Scientist: How does an antibody grip a helical surface where acidic and polar side chains surround a few greasy ones, given that burying a charge without a partner is costly? The target is a DUF4142 domain-containing protein from a Bacteroidota bacterium.

Target sequence: MIRAAKNSLVILFFAGSFFQSCKQNDVYAANVKALDSLSGAVNSLIKEDAKTDTVILAKAISRFNQYKQFVQQNVKDTLTKTEADFLQQFYASGNSLQNFELNRKSVKARINLINSQIDKLKQDAKNNSISEEKLIEFTNTEKKEATNLIDAGHKQQQLFYTDLQEFKTALKAVEELIKARNNGQLPTVIKDTLSL

Starting Fv, heavy chain (HC) and light chain (LC): VH: EVQLVESGGGLVQPGGSLRLSCAASGFSLSSYYTHWVRQAPGKGLEWVAYINAFNGKTYYADSVKGRFTISADTSKNTAYLQMNSLRAEDTAVYYCARGHGNGGDSRFSMGYWGQGTLVTVSS VL: DIQMTQSPSSLSASVGDRVTITCRASQSIGTILAWYQQKPGKAPKLLIYSDDKLQSGVPSRFSGSRSGTDFTLTISSLQPEDFATYYCQQFNDRSGITFGQGTKVEIK

Folding the sequences together gives this model.
């Protein structure tokens, strides 16, 4: 009995329990720190998105759709090479602006989802509602999803101003094409005016 | 068939000028970005410039800004590189290239290349 | 200018080997990568565009991938016609176009 008690006391005195407790806290703290870092990186995409002139983007997309519809419904004659080149550039730049807006909205929705999942996982860690094994597993899952989102968000942030400038030039050329076929007039029922 | 044919390379003295041409066929020059890329003998690729012939926008590598001018004549379906104030380090094979596509990032991936023209800058 | 650090500068490999070539961008938002193959005396040939999209007519043993600023070209099973020099090329709307210095793939 005394020898068993001494051996147990020596193990406790050797700080085995203390070292075990520190290692357990280190794993939870490390995963919470990793999740905070992921949230910070994901939220940097919000700052990048705030730099987008969404008013000009909305006006450009609206004008693109209006003139695309007009051309499809009313321009039936054989185009010159120059006119065909103008329309090709108009469609290319206009479609690029539409894709930018769709991707921008998709990234914003995914930011909200990932942040919600990170917050829940951090709360479960702080409340001791999750095992160490599951915490590591789910942290790694969020890391993979966050990395994919960050890559997608950075990729979609390029080319907006290039596409906008190309669209503005192509729009002027398509306006002349329309005027040539519409008694010198643009579609006057369009309420939105692109101010550039 | 998409084709790009460079011409105008040759021997020139330092400080001299040379004009390269890139004759395009099988596509409209005004519908795609045109790039110039050079390769010094035994060295890697160096991007030089691009032009959007539709709107006239250009962009240049820092190494050539102020000395080189890219231009296009859409009526001849031909792009040009005017090279002024030439230096020994400008010695290279000069390739003309077209963007892989005409939208998004495909404008900046070079899907079609000429065979190149040699420029030698030597005293 | 964005720096593209391509590695390795050269490698020696046998037919059938898996080959991996890496490009690292000096940290930049919106960087997009393409990969080119060049044989001696020939113009470059586009292999991969938009980080990971295979160009038409390029064999499926070629693939591209991205993780942050690290971009990878993989040849899953090297063929005799794959001995060439490979270049990565970045585009960034704010800093333009830059090539890596190249990777020469040689027969062992």
């Amino acid at each position: 009995m005394i020898r068993a008690a001494k051996n147990s006391l020596v193990i406790l005195f050797f700080a085995g329990s203390f070292f075990q407790s520190c290692k357990q806290n280190d794993v939870y703290a490390a995963n919470v720190k990793a999740l905070d870092s992921l949230s910070g990186a994901v939220n940097s995409l919000i700052k990048e998105d705030a730099k987008t002139d969404t008013v000009i983007l909305a006006k450009a997309i609206s004008r693109f759709n209006q003139y695309k519809q007009f051309v499809q419904q009313n321009v039936k004659d054989t185009l010159t090479k120059t006119e065909a080149d103008f329309l090709q550039q108009f469609y290319a730049s206009g479609n690029s602006l539409q894709n930018f807006e769709l991707n921008r909205k998709s990234v914003k929705a995914r930011i909200n989802l990932i942040n919600s999942q990170i917050d829940k996982l951090k709360q479960d860690a702080k409340n001791n509602s999750i095992s160490e094994e599951k915490l590591i597993e789910f942290t790694n899952t969020e890391k993979k999803e966050a990395t994919n989102l960050i890559d997608a968000g950075h990729k979609q942030q390029q080319l907006f101003y290039t596409d906008l400038q190309e669209f503005k030039t192509a729009l002027k050329a398509v306006e002349e094409l329309i005027k040539a076929r519409n008694n010198g007039q643009l579609p006057t029922v369009i309420k939105d005016t692109l101010s550039l | 068939e998409v084709q790009l044919v460079e011409s105008g390379g040759g021997l020139v003295q330092p400080g001299g000028s040379l004009r390269l041409s890139c004759a395009a066929s099988g596509f409209s020059l005004s519908s795609y970005y045109t790039h110039w890329v050079r390769q010094a003998p035994g060295k890697g690729l160096e991007w030089v410039a691009y032009i959007n012939a539709f709107n006239g926008k250009t962009y240049y590598a820092d190494s050539v800004k102020g000395r080189f001018t890219i231009s296009a004549d859409t009526s001849k379906n031909t792009a040009y590189l005017q090279m002024n104030s030439l230096r020994a380090e400008d010695t290279a094979v000069y390739y003309c290239a077209r963007g892989h596509g005409n939208g998004g990032d495909s404008r900046f991936s070079m899907g079609y290349w000429g065979q190149g023209t040699l420029v030698t800058v030597s005293s | 200018d964005i720096q593209m650090t391509q590695s390795p500068s050269s490698l020696s490999a046998s037919v059938g080997d898996r080959v991996t070539i890496t490009c690292r961008a000096s940290q930049s938002i919106g960087t997009i990568l393409a990969w080119y193959q060049q044989k001696p005396g020939k113009a470059p040939k586009l292999l991969i565009y938009s980080d990971d999209k295979l160009q038409s007519g390029v064999p499926s043993r070629f693939s591209g991938s991205r993780s942050g600023t690290d971009f990878t070209l993989t040849i899953s099973s090297l063929q005799p016609e794959d001995f060439a020099t490979y270049y990565c090329q970045q585009f960034n709307d704010r800093s333009g176009i830059t090539f890596g210095q190249g990777t020469k793939v040689e027969i062992k």

Colleague: Every structure and binding change here comes from computation, not from experiment. Numbering runs sequentially along each chain, and residues without HC or LC belong to the target. Each mutant is built on, and compared with, the best design so far, called the reference.

Scientist: Would you expect LC R94S, in CDR-L3, to destabilise the complex?

Colleague: No, the complex is likely stabilised. The arginine only grazes Glu48, and serine has no lasting contact. Nearby, the backbones of LC Gly30 and LC Asp93 gain hydrogen bonds to Gln158, which LC Asp93 also packs against. Perhaps the smaller residue lets these loops settle. This mutant becomes the reference.

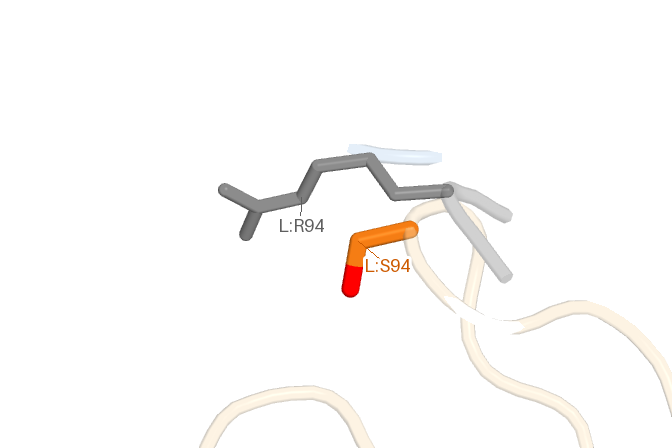
LC R94S, with the old binder overlaid on the new pose, the old side chain gray and the new orange; target residues, blue in these close-ups, are too distant to appear. Dashes in these pictures mark polar contacts in a single prediction; the description keeps to bonds found in a majority of the models.

Scientist: Does binding survive HC S30Y, in CDR-H1, intact?

Colleague: Yes, it is predicted to stay about the same. Serine's hydrogen bond to Asp85 gives way to ring packing against Asp85 and Phe86, apparently an even trade. The reference stands.

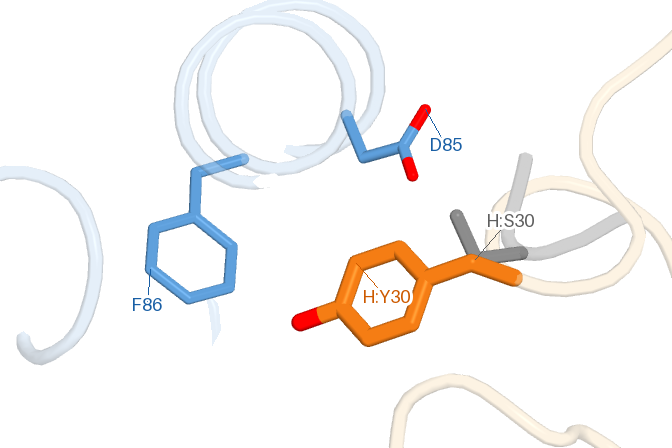
HC S30Y beside Asp85 and Phe86.

Scientist: Is it true that HC F54M in CDR-H2, with LC G30S in CDR-L1, would leave binding unaffected?

Colleague: No, predicted binding drops sharply, so neither is kept. HC Phe54 lies across Phe86, Gln89, Thr169 and Ala170. Methionine keeps the first two and reaches Asp85, but leaves Thr169 and Ala170. LC Ser30 adds a side-chain hydrogen bond to Gln158 while losing glycine's backbone bond to Asp151. Losing the broad ring is a plausible cause, though either replacement could contribute.

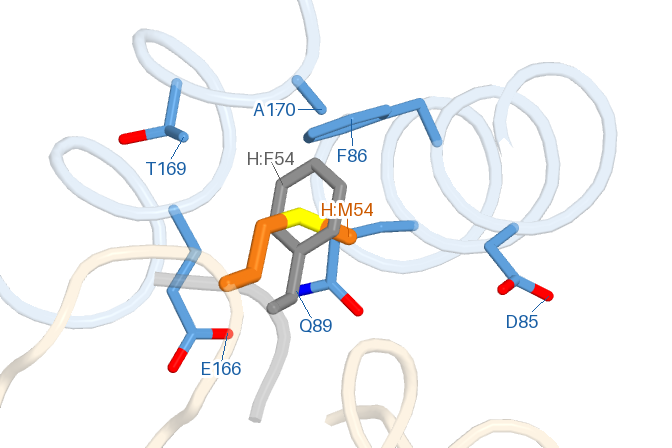
HC F54M among Asp85, Phe86, Gln89, Glu166, Thr169 and Ala170.

Scientist: Is HC S30R, with HC N52F in CDR-H2, expected to enhance or reduce affinity?

Colleague: It is expected to enhance it. Arginine turns the hydrogen bond with Asp85 into a salt bridge and packs against Asp85 and Phe86. Phenylalanine trades asparagine's hydrogen bond to Glu166 for packing on Gln89 and Glu166, since even polar side chains have carbon stems to cover. HC Ser31 loses its bond to Gln88. The credit cannot be divided, and both enter the reference.

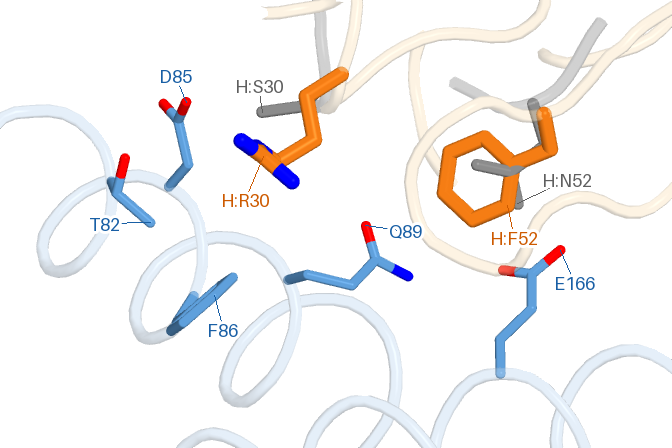
HC S30R and HC N52F with Thr82, Asp85, Phe86, Gln89 and Glu166.

Scientist: Does HC S31I in CDR-H1, with LC D93G in CDR-L3, make this a weaker binder?

Colleague: No, a stronger one, by prediction. HC Ser31 merely brushes Asp85, Gln88 and Gln89, whereas isoleucine packs on the first two, and HC Arg30 now reaches Thr82. LC Gly93 gives up aspartate's packing on Gln158 but keeps the backbone hydrogen bond. Filling a loose spot may help, as may shedding an acid near an acidic surface. Both join the reference.

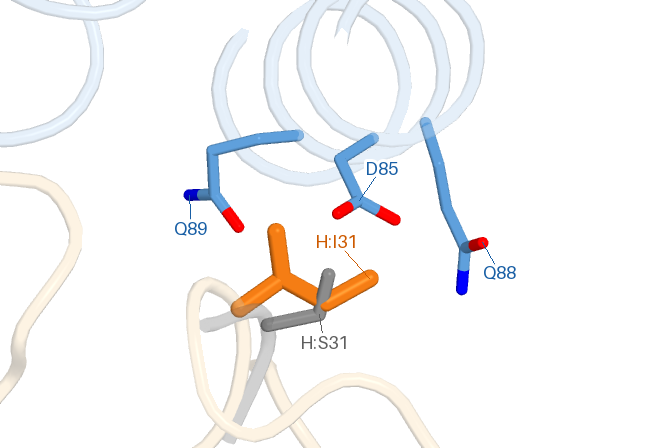
HC S31I beside Asp85, Gln88 and Gln89.

Scientist: Would you label HC S28A in CDR-H1, with HC F54T, a gain, a loss or neutral?

Colleague: A predicted loss, and neither is kept. Alanine touches Asp85 but cannot form serine's hydrogen bond. Threonine holds only Thr169 of the four residues the phenylalanine covers, and HC Arg30 stops packing on Thr82 and Asp85. Either replacement could be responsible.

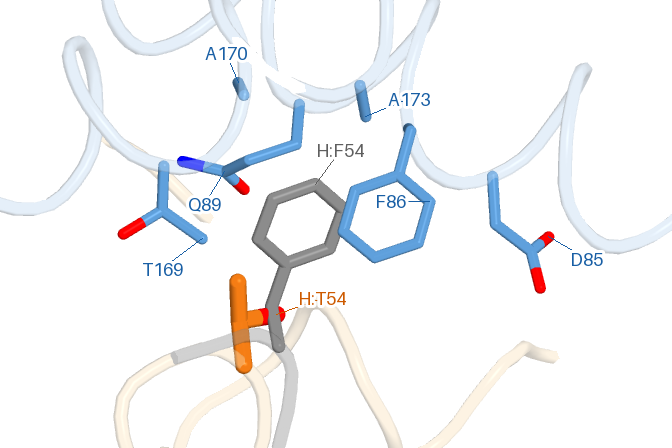
HC F54T with Asp85, Phe86, Gln89, Thr169, Ala170 and Ala173.

Scientist: Would you expect HC F54L, with LC F91S in CDR-L3, to destabilise the complex?

Colleague: Yes, it is likely destabilised. Leucine keeps most of the ring's partners but misses Ala170, as methionine and threonine do. LC Ser91 abandons Leu159, though HC Phe108 picks it up. The backbone bonds to Gln158 disappear, with LC Gly93 turning to Thr162. Removing two aromatic rings probably loosens the fit, and the reference keeps both.

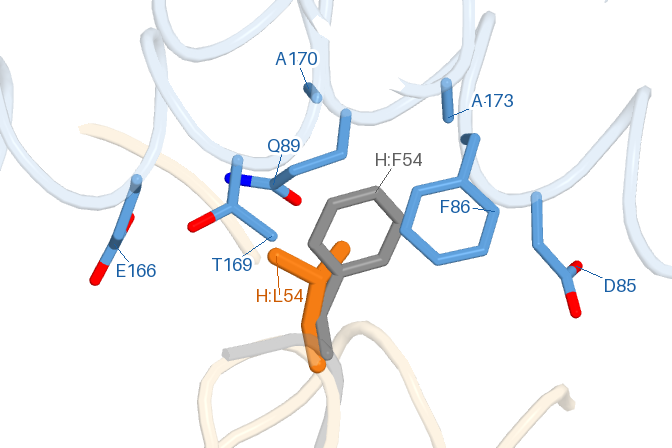
HC F54L with Asp85, Phe86, Gln89, Glu166, Thr169, Ala170 and Ala173.

Scientist: Does binding survive HC G103D and HC G104K, in CDR-H3, intact?

Colleague: No, it is predicted to weaken. Both glycines skim Ser96, and HC Gly104 also skims Leu159. The aspartate finds no stable partner, the lysine packs on Leu159 without forming a salt bridge, and HC Arg30 loses Thr82. Unpaired charges or reduced loop freedom could explain it. The glycines stay.

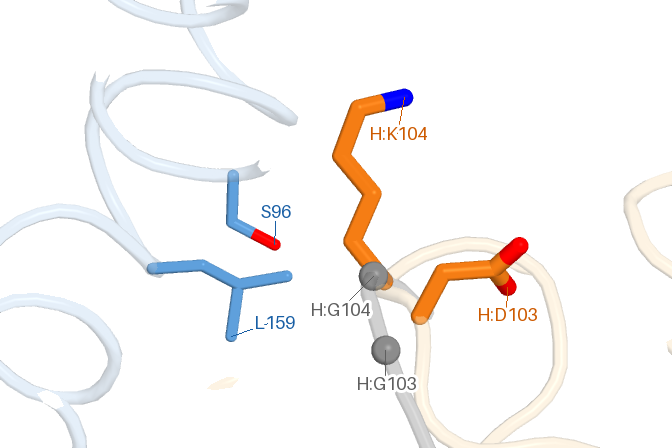
HC G103D and HC G104K near Ser96 and Leu159.

Scientist: Is it true that HC S28R, with HC R107N in CDR-H3, would leave binding unaffected?

Colleague: No, computed binding falls steeply, and the antibody adopts a different pose. In the reference, HC Ser28 bonds to Asp85 and HC Arg107 bridges Asp163 and Glu166. Now HC Arg28 takes Glu166 and bonds to Gln89, while HC Asn107 bonds to Gln88. The original contacts may be what positions the antibody. Neither replacement is kept.

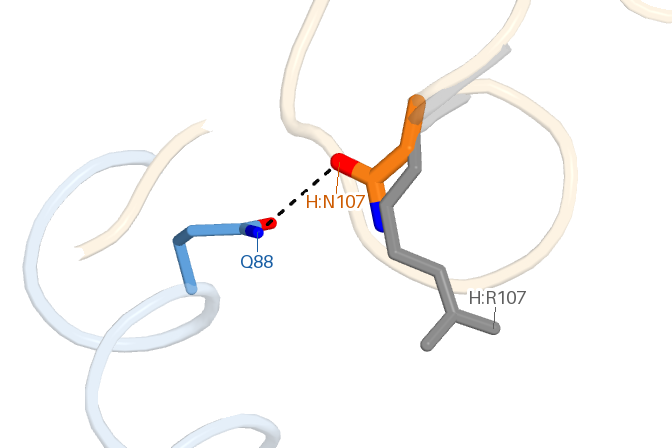
HC R107N near Gln88, with the old binder overlaid on the new pose.

Scientist: Is HC Y33D, in CDR-H1, expected to enhance or reduce affinity?

Colleague: It is expected to reduce it greatly. Tyrosine hydrogen-bonds to Glu166, while aspartate is shorter, carries the same charge as that glutamate and makes no lasting contact. HC Arg107 also loses Asp163, HC Phe52 loses Gln89 and HC Asn55 loses Thr169, with new bonds elsewhere evidently failing to compensate. The tyrosine seems to support this whole cluster, and it stays.

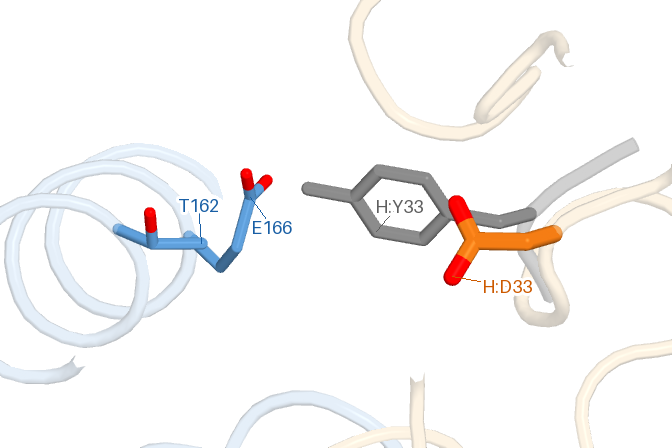
HC Y33D with Thr162 and Glu166.

Scientist: Does reverting with HC I31S, alongside LC T31D in CDR-L1, make this a weaker binder?

Colleague: Yes, much weaker in the predictions. Isoleucine's packing on Asp85 and Gln88 shrinks to glancing contact, and HC Arg30 no longer packs on Thr82 or Asp85. LC Asp31, like the threonine, hardly meets Lys155, so opposite charges yield no salt bridge. The lost packing may matter, but the contacts don't fully explain so large a drop. The reference holds.

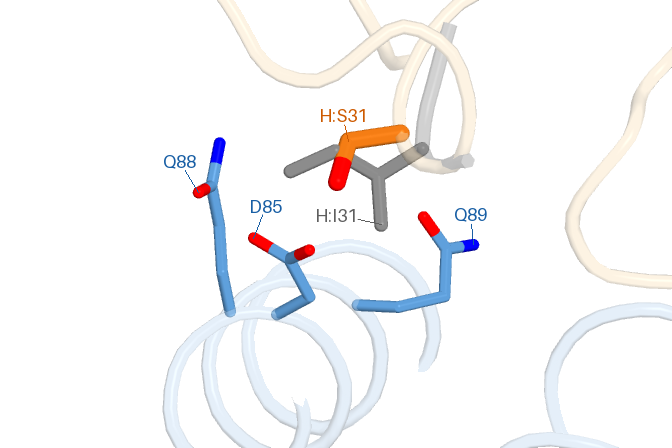
HC I31S beside Asp85, Gln88 and Gln89.

Scientist: Is LC I32W in CDR-L1, with LC F91W, a gain, a loss or neutral?

Colleague: Neutral, as modelled. LC Trp32 keeps isoleucine's contact with Lys155 and adds Leu159, which LC Trp91 covers as phenylalanine does. CDR-L1 gains contacts with Asp151 and Lys155, while LC Gly93 loses its bond to Gln158. There seems to be room for larger rings but no net reward, so the reference is unchanged.

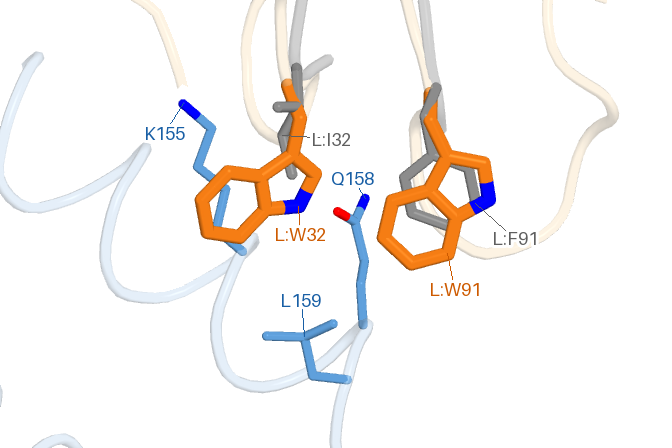
LC I32W and LC F91W with Lys155, Gln158 and Leu159.

Scientist: Would you expect HC R30F, with HC N102Q in CDR-H3, to destabilise the complex?

Colleague: No, its stability likely stays about the same. Phenylalanine packs on Asp85 and Phe86 but forfeits Thr82 and the salt bridge. Where asparagine only skims the surface, the longer glutamine bonds to Gln88 and packs on Gln88 and Ala92. The effects may cancel, or both may be small. Neither is adopted.

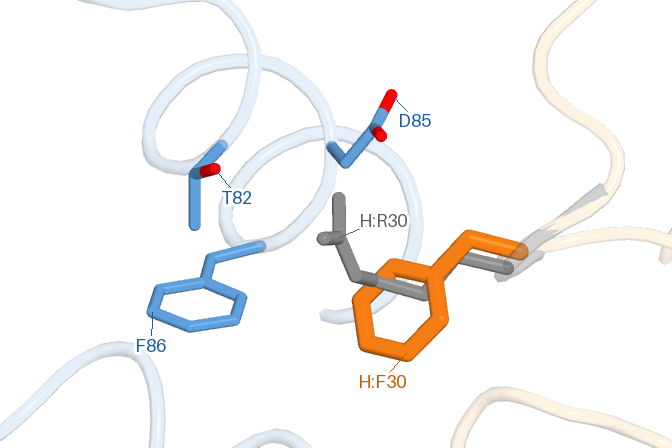
HC R30F with Thr82, Asp85 and Phe86.

Scientist: Does binding survive HC S28L intact?

Colleague: No, it is predicted to weaken severely, so serine stays. Leucine packs against Asp85 in place of the hydrogen bond, and HC Arg30 loses its packing on Thr82 and Asp85, although LC Gly30 gains a backbone bond to Asp151. With alanine and arginine also appearing in poorer mutants, this lone replacement suggests the small hydroxyl matters here.

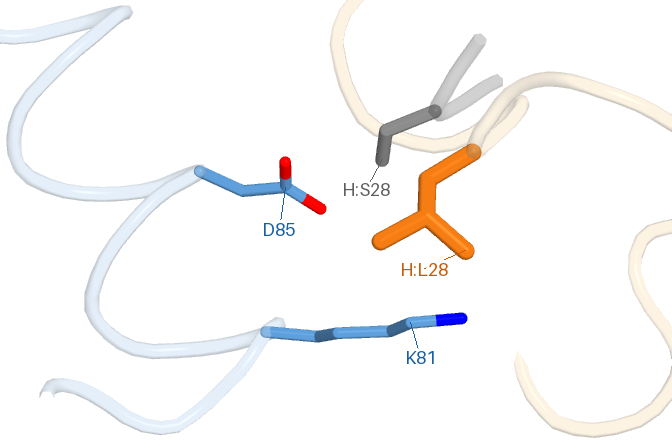
HC S28L near Lys81 and Asp85.

Scientist: Is it true that HC R30H with HC R107M would leave binding unaffected?

Colleague: No, predicted binding drops drastically, and no reliable pose emerges, so new contacts cannot be described. Mostly neutral histidine and uncharged methionine replace the arginines that pair with Asp85, Asp163 and Glu166. Since HC position 30 accepts uncharged residues in other mutants, I suspect the loss of HC Arg107, though it is never replaced alone. Both arginines remain.

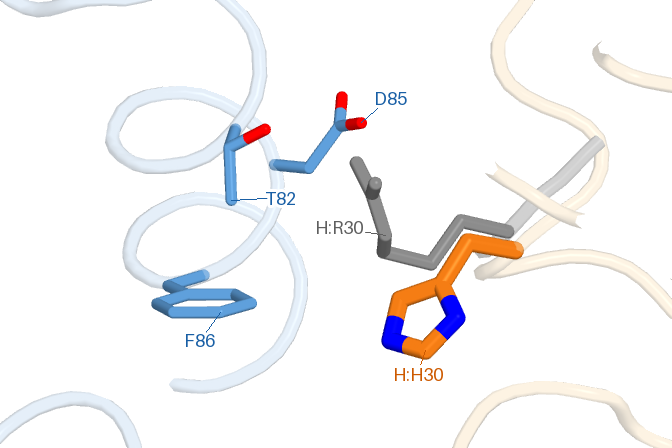
HC R30H overlaid on the earlier design's pose, with Thr82, Asp85 and Phe86.

Scientist: Is HC I31S with HC F52K expected to enhance or reduce affinity?

Colleague: It is expected to reduce it, and neither is kept. Lysine forms a salt bridge with Glu166 and a hydrogen bond to Gln89, replacing the ring's packing on both. Serine contacts Gln89 but loses isoleucine's packing on Asp85 and Gln88, and HC Arg30 stops packing on Asp85. The added polar bonds apparently do not repay the lost nonpolar cover.

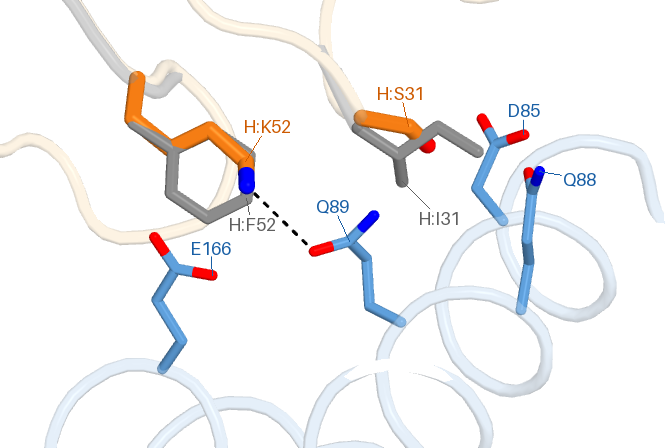
HC I31S and HC F52K with Asp85, Gln88, Gln89 and Glu166.

Scientist: Which design comes out best overall?

Colleague: The one carrying HC S30R, S31I and N52F with LC D93G and R94S. It is predicted to bind far better than the start, with a confidently modelled interface.

Its sequences are: VH: EVQLVESGGGLVQPGGSLRLSCAASGFSLRIYYTHWVRQAPGKGLEWVAYIFAFNGKTYYADSVKGRFTISADTSKNTAYLQMNSLRAEDTAVYYCARGHGNGGDSRFSMGYWGQGTLVTVSS VL: DIQMTQSPSSLSASVGDRVTITCRASQSIGTILAWYQQKPGKAPKLLIYSDDKLQSGVPSRFSGSRSGTDFTLTISSLQPEDFATYYCQQFNGSSGITFGQGTKVEIK

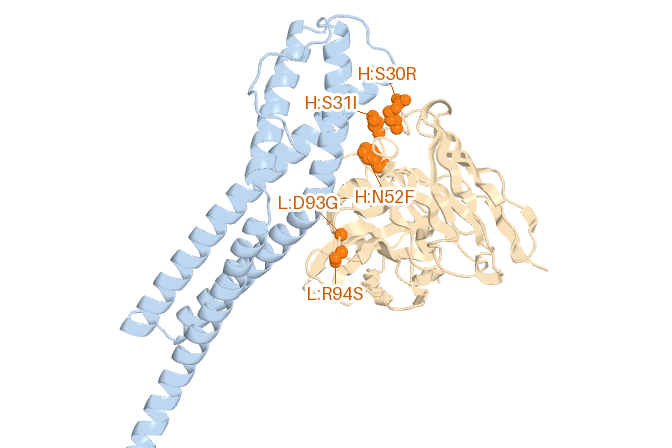
The whole final complex, with the target pale blue, the binder pale orange and the side chains that differ from the start as orange spheres.

Scientist: So what does this target want from a binder?

Colleague: The predictions favor hydrogen-bonding and positive partners for its acids, with close packing around them. Single replacements argue most directly for the small hydroxyl of HC Ser28 at Asp85, the long reach of HC Tyr33 to Glu166, and serine over arginine at LC position 94.

Paired replacements point to HC Arg107 across Asp163 and Glu166, HC Phe54 spanning Phe86 to Ala170, and nonpolar bulk at HC positions 31 and 52. HC position 30 is more permissive, taking arginine or an aromatic ring. The LC offers hydrophobic side chains at positions 32 and 91 to Lys155 and Leu159, and backbone bonds to Gln158.

The predictions disfavor an acid facing Glu166, leucine at HC position 28, charges in place of HC Gly103 and HC Gly104, and trading well-seated rings for smaller or more flexible side chains.